# Minibinder design against a Pseudoalteromonas DUF6795 protein

The target is a DUF6795 domain-containing protein from Pseudoalteromonas, and the sequence used may be just one domain of it.

Target sequence: MFGIFKKHTVQLSPEVYGQVQHNGDALAHMTIHRDISYGDVYSDSVTTDEKGRFHFEEKNIESSKPGNMFDNEGIAQAIYVIVDDKKYTLWGTLIGQVEGNDIVAAKLKDLHCDIGREEKIYDFEFKDVPGRYQTIYGVCNLD

The site is mostly a surface of strands. Target residues Asp35, Ser37, Val41 and Ala76 to Ala78 form one patch, with Lys87 nearby. Leu94, Ile121 and Tyr137 offer hydrophobic surface, while loops contribute Asn72, Gly74 and Glu119. The binder has 66 residues in three helices and meets this site mainly through helices 2 and 3.

Starting binder: SEEEREEIREELEDIQEKLDRVDERGSPKAKSILQSMLDELFEANDNGEEVDPNLISEAKGLLRIL

Every structure and binding effect here is computed, and none has been measured. Each step applies one or more changes to the baseline, the best binder so far.

## Helix 2 and the binder's C-terminus

In step 1, Ala30Met appears in the prediction to compromise binding. Ala30, on helix 2, rests against target Tyr137, and the variant has no reliable docked arrangement. The much longer methionine probably does not fit beside that ring.

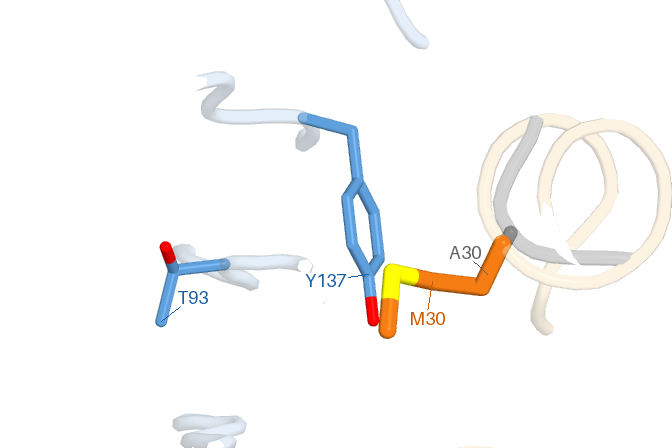
Ala30Met overlaid on the baseline pose near target Thr93 and Tyr137, with the old side chain gray, the new one orange and target residues blue. Dashes in these pictures mark polar contacts in a single prediction; the text follows the consensus of the predictions, so the two can differ.

Step 2 flags Lys29Arg + Ile65Glu for a possible loss of predicted affinity. In the baseline, Lys29 on helix 2 lies against target Glu119 and Ile121, and Ile65 on helix 3 covers the target's Asp35, Ser37 and Ala76 to Ala78. The variant cannot be placed with confidence. Burying a carboxylate beside target Asp35 is a plausible cause, though the arginine may contribute.

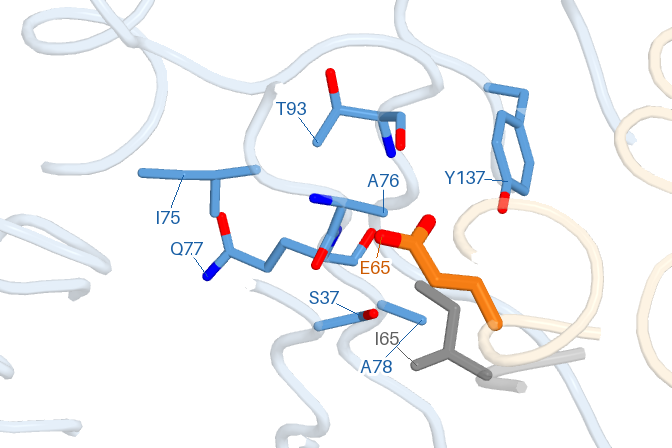
Ile65Glu overlaid on the baseline pose, with target Ser37, Ala76, Gln77 and Ala78.

In step 3, the binder with Asn54Gln + Arg64Gly + Leu66Tyr is predicted to underperform the baseline, again without a dependable pose. Asn54 only grazes target Asn72, but Arg64 hydrogen-bonds to target Ser37, leans on Val41 and forms a salt bridge with Glu73. The terminal Leu66 makes a backbone hydrogen bond to target Lys87. Glycine removes a contacting side chain and may fray helix 3, while tyrosine adds bulk; their effects cannot be separated.

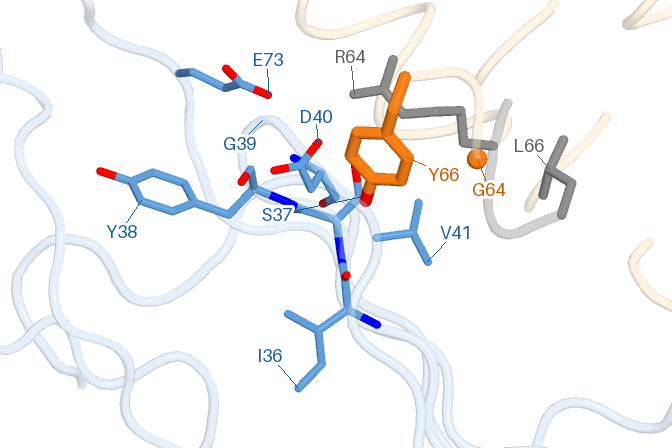
Arg64Gly + Leu66Tyr overlaid on the baseline pose, with target Ser37, Val41 and Glu73.

## Helix 3 along the target's loop and strands

In step 4, the sequence containing Ser57Gly is predicted to bind far more tightly and becomes the baseline. Ser57 only brushes target Glu73, and the glycine makes similarly faint contact with Asn72 and Gly74. The additions come elsewhere: binder Pro53 gains a backbone hydrogen bond to target Asn72, Ile33 reaches target Tyr137, and Arg64 meets target Gly39. Removing the side chain probably lets helix 3 settle closer to the loop, outweighing glycine's usual cost in a helix.

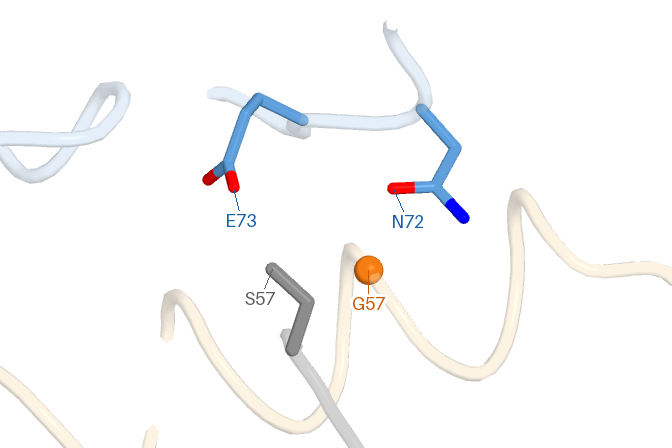
Ser57Gly beside target Asn72 and Glu73.

In step 5, Ile65Val appears neutral for computed binding and is not kept. Valine still covers target Asp35, Ser37, Ala76 and Ala78, but gives up Val41, Gln77 and the backbone hydrogen bond to Lys87. The shorter branched side chain seems sufficient to fill the middle of this patch.

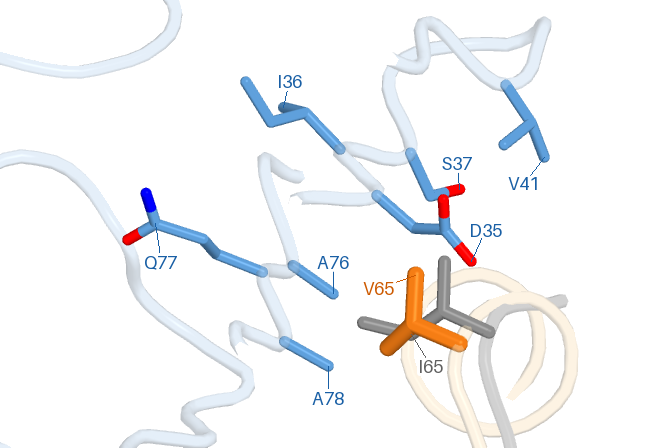
Ile65Val among target Asp35, Ser37, Val41 and Ala76 to Ala78.

Step 6 flags Arg64Gln as probably making no difference to predicted affinity, so the baseline stands. Glutamine keeps the hydrogen bond to target Ser37 and the contact with Val41, while losing Gly39 and the Glu73 salt bridge. That charge pair evidently adds little, as is common near solvent.

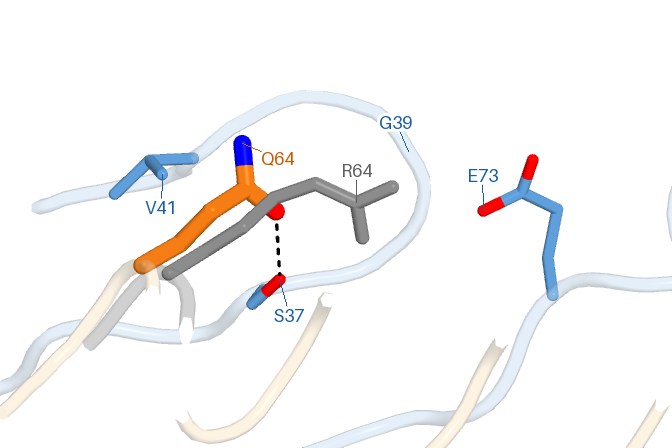
Arg64Gln with target Ser37, Gly39, Val41 and Glu73.

## Contacts with target Tyr137 and Glu119

In step 7, the binder with Ala30Gly + Pro53Leu roughly matches the baseline in predicted binding and is set aside. Gly30 largely gives up alanine's contact with target Tyr137. Leu53, on helix 3, preserves the bond to target Asn72, which uses the backbone. Neither original side chain looks essential.

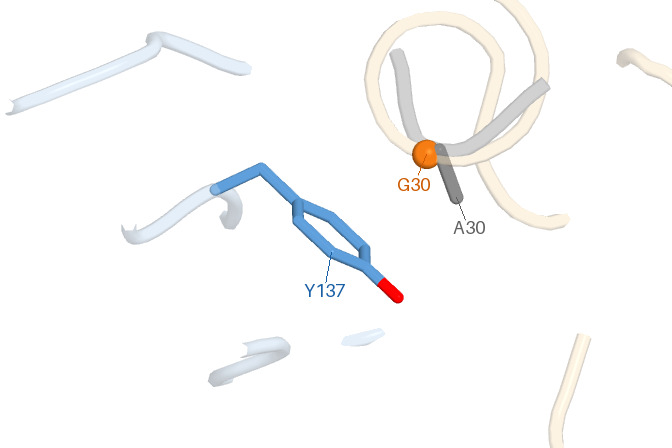
Ala30Gly beside target Tyr137.

In step 8, the sequence containing Pro28Leu + Lys29Asn is expected to bind more loosely. Residue 28 hardly meets target Glu119 in either form. Asn29 adds a hydrogen bond to Glu119 but loses lysine's contact with target Tyr137, and binder Pro53 loses its bond to target Asn72. Lysine's reach and positive charge may suit this acidic spot better, or removing the proline may unsettle the start of helix 2.

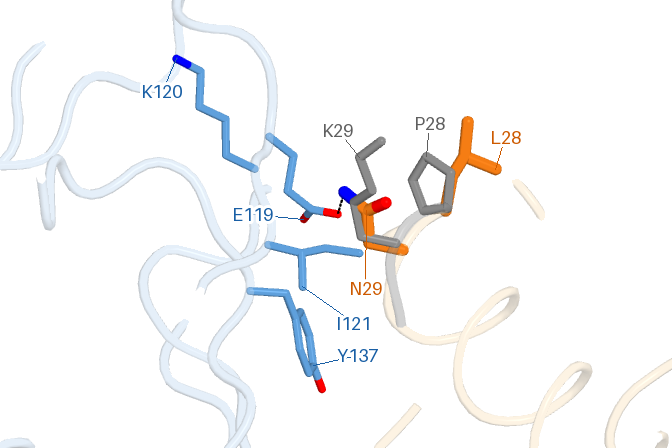
Pro28Leu + Lys29Asn near target Glu119, Lys120, Ile121 and Tyr137.

## Binder positions around target Ser37

In step 9, Gly61Ala + Arg64Gln appears to boost modelled binding, and both changes enter the baseline. Ala61 retains the backbone hydrogen bond to target Ser37 and now sits against Gly74. Gln64 hydrogen-bonds to target Ser37 and the backbone of Gly39. Since Arg64Gln alone is neutral on the same baseline, the alanine is the likely source of the gain, perhaps by filling a small gap and steadying the helix.

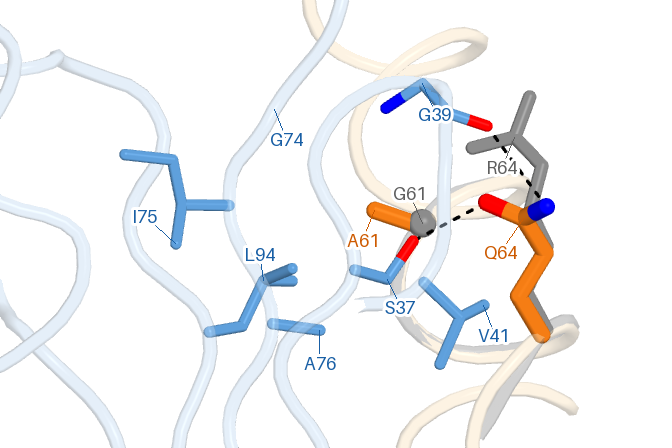
Gly61Ala + Arg64Gln with target Ser37, Gly39, Val41 and Gly74.

Step 10 flags Ala30Gly + Ser36Arg + Ile65Val for a possible gain in predicted affinity, and all three are carried forward. Gly30 withdraws from target Tyr137, binder residue 36 makes no lasting contact before or after, and Val65 touches the same target residues as isoleucine. Binder Leu66 regains its backbone bond to target Lys87, while Ala61 and Gln64 lose theirs to target Ser37 and Gly39. These contacts do not explain the improvement, and no single change can claim it.

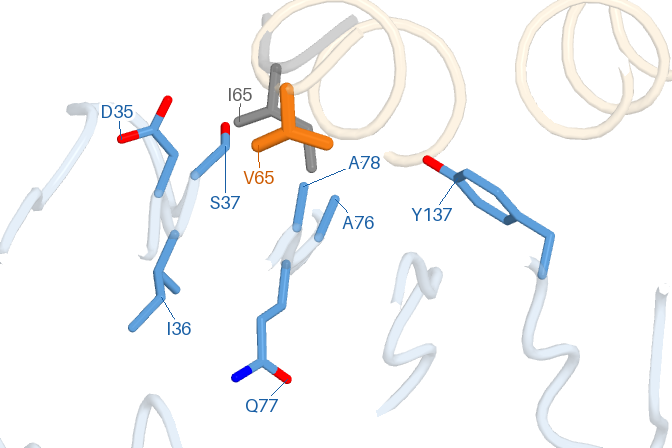
Ile65Val against target Asp35, Ser37 and Ala76 to Ala78.

In step 11, the binder with Ser27Asn + Val65Ile is predicted to fall short of the baseline. Ser27, in the loop before helix 2, hydrogen-bonds to target Glu119, whereas asparagine turns to target Thr89. Ile65 covers the same patch as valine, and binder Leu62 loses target Tyr137. Because isoleucine and valine are interchangeable in step 5, the lost Glu119 bond is the stronger suspect, though it is not isolated.

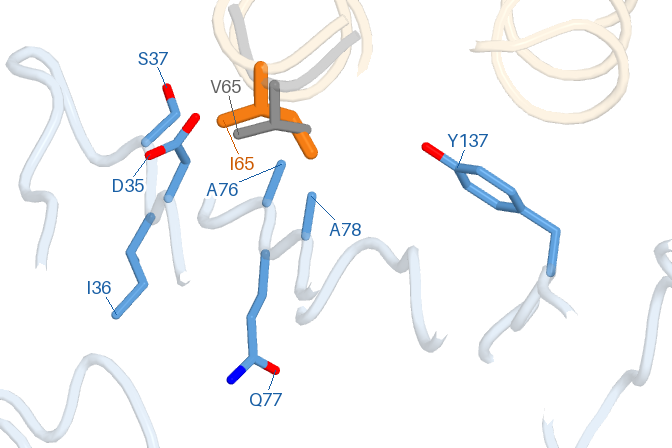
Val65Ile against target Asp35, Ser37 and Ala76 to Ala78.

In step 12, the sequence containing Gln64Glu is computed to bind about as tightly as the baseline, which stays. Glutamate loses the hydrogen bond to target Ser37 but still lies against Ser37 and Val41. Neither that bond nor a particular charge seems necessary here.

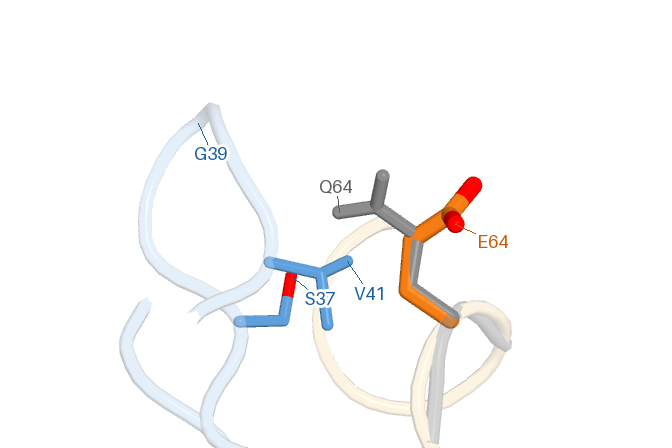
Gln64Glu near target Ser37, Gly39 and Val41.

## The middle and end of helix 3

In step 13, Glu58Arg + Gln64Leu appears to weaken predicted binding. Arg58 keeps glutamate's contact with target Leu94 and extends to Gly96. Leu64 retains target Val41 but leaves Ser37 altogether. Step 12 suggests that losing the hydrogen bond alone is tolerable, so the cost may lie in the lost packing or in the charge reversal at 58.

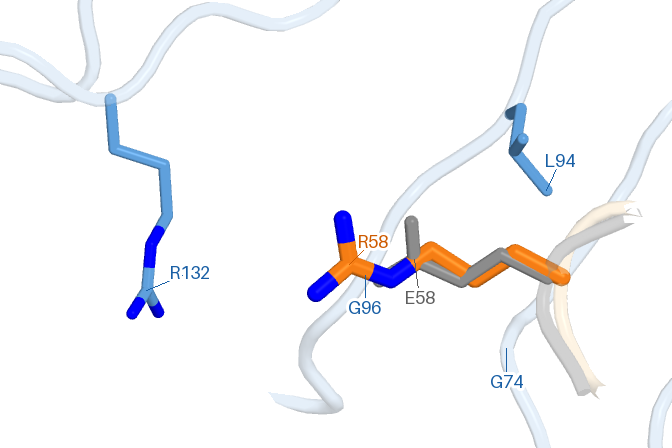
Glu58Arg near target Gly74, Leu94, Gly96 and Arg132.

Step 14 flags Ala61Val for a possible drop in predicted affinity. Alanine nestles against target Gly74 and Ile75. Valine meets Ser37 and Ala76 instead, and binder Pro53 comes away from target Asn72. The branched side chain probably overfills the space and nudges helix 3 off the loop.

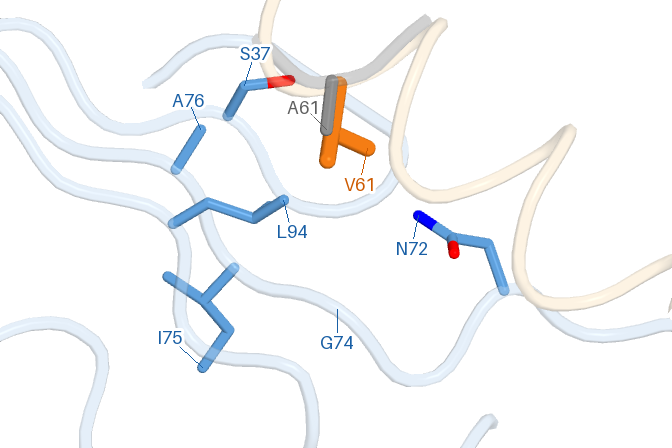
Ala61Val among target Ser37, Asn72, Gly74, Ile75 and Ala76.

## Helix 2 over target Ile121 and Thr135

In step 15, the binder with Ile33Lys is predicted to be level with the baseline and is not adopted. Isoleucine touches target Ile121, Thr135 and Tyr137. Lysine keeps only Thr135 but hydrogen-bonds to it, and binder Lys29 picks up Tyr137. These additions may offset the lost hydrophobic contact.

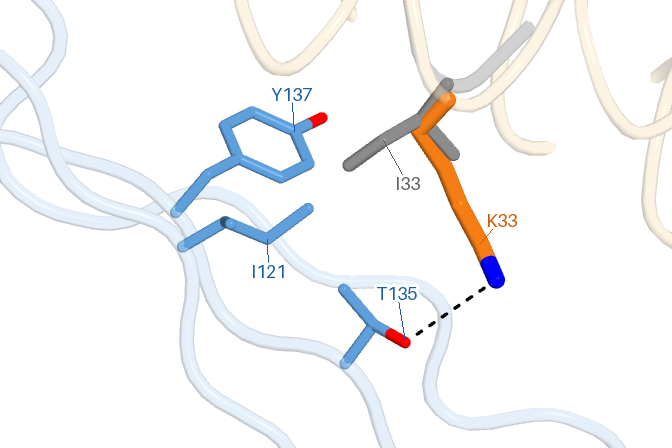
Ile33Lys with target Ile121, Thr135 and Tyr137.

In step 16, the sequence containing Ile33Tyr is predicted to bind more tightly and becomes the baseline. Tyrosine keeps all three of isoleucine's partners and adds target Leu94. Its broad ring likely covers this largely hydrophobic surface more completely.

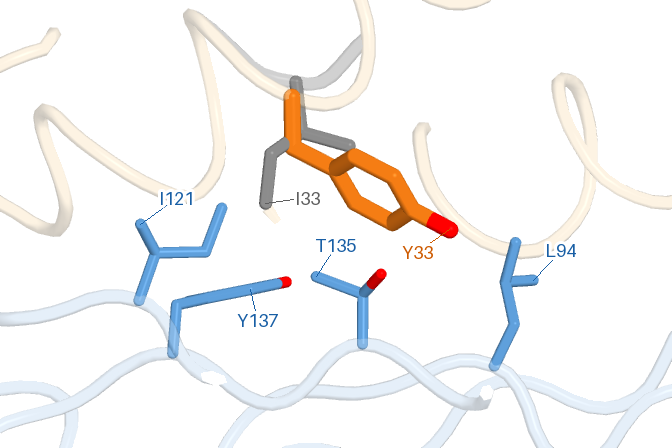
Ile33Tyr with target Leu94, Ile121, Thr135 and Tyr137.

## Position 53 and the binder's periphery

In step 17, Glu11Arg + Pro53Leu + Leu63Val appears to leave predicted binding unchanged, and none is kept. Arg11, on helix 1, just reaches target Asn72, Leu53 rests on Asn72 as proline does, and residue 63 has no consistent target contact. Binder Gly26 and Gly57 gain backbone hydrogen bonds with target Thr89 and Gly74, while Tyr33 loses target Tyr137. The shifts may simply cancel.

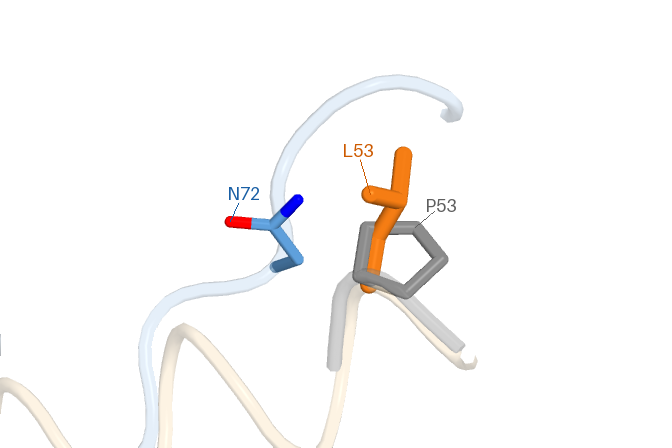
Pro53Leu beside target Asn72.

Step 18 flags Pro53Asp + Leu66Arg for a possible large loss of predicted affinity, and no trustworthy pose emerges. In the baseline, Pro53 touches target Asn72, and Leu66 rests on target Tyr137 while its backbone bonds to Lys87. Aspartate could be repelled by target Asp71 and Glu73, and arginine by Lys87. Either change or both could be responsible.

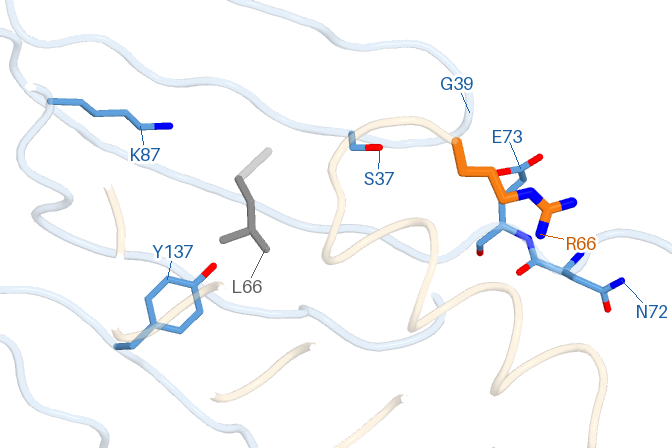
Leu66Arg overlaid on the baseline pose, with target Lys87 and Tyr137.

In step 19, the binder with Pro53Ser matches the baseline in the prediction and does not replace it. Serine scarcely touches target Asn72, so proline's packing there seems to contribute little.

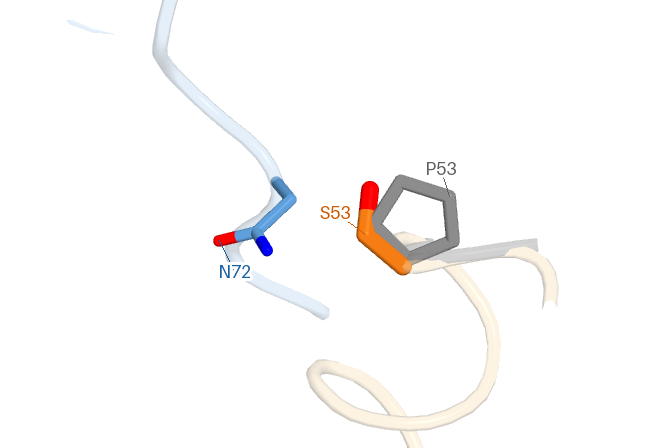
Pro53Ser beside target Asn72.

## The resulting binder

The best design is the one from step 16, carrying Ala30Gly + Ile33Tyr + Ser36Arg + Ser57Gly + Gly61Ala + Arg64Gln + Ile65Val. It is predicted to bind far better than the starting binder, with a confidently modelled interface.

Final binder: SEEEREEIREELEDIQEKLDRVDERGSPKGKSYLQRMLDELFEANDNGEEVDPNLIGEAKALLQVL

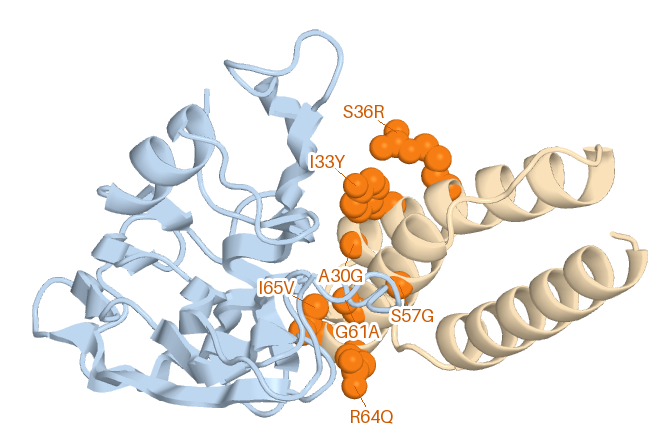
The whole final complex, with the target pale blue, the binder pale orange and side chains that differ from the start as orange spheres.

## What this target wants from a binder

The predictions favor a close-fitting helix 3, with glycine at binder position 57 beside the target's Asn72 to Gly74 loop and alanine at 61, where valine seems too large. Position 65 suits valine or isoleucine over target Asp35, Ser37, Ala76 and Ala78. Position 64 accepts arginine, glutamine or glutamate, and 53 tolerates proline, leucine or serine.

On helix 2, they favor tyrosine at 33, spanning target Leu94, Ile121, Thr135 and Tyr137, and a small residue at 30. Binder Ser27 and Lys29, at target Glu119, and Leu66, at target Lys87 and Tyr137, are worth keeping, although each is altered only alongside other changes.

The clearest things to avoid are methionine at 30 and valine at 61. With less certainty, the predictions also disfavor acids at 53 and 65, glycine or leucine at 64, and arginine at 58 or 66.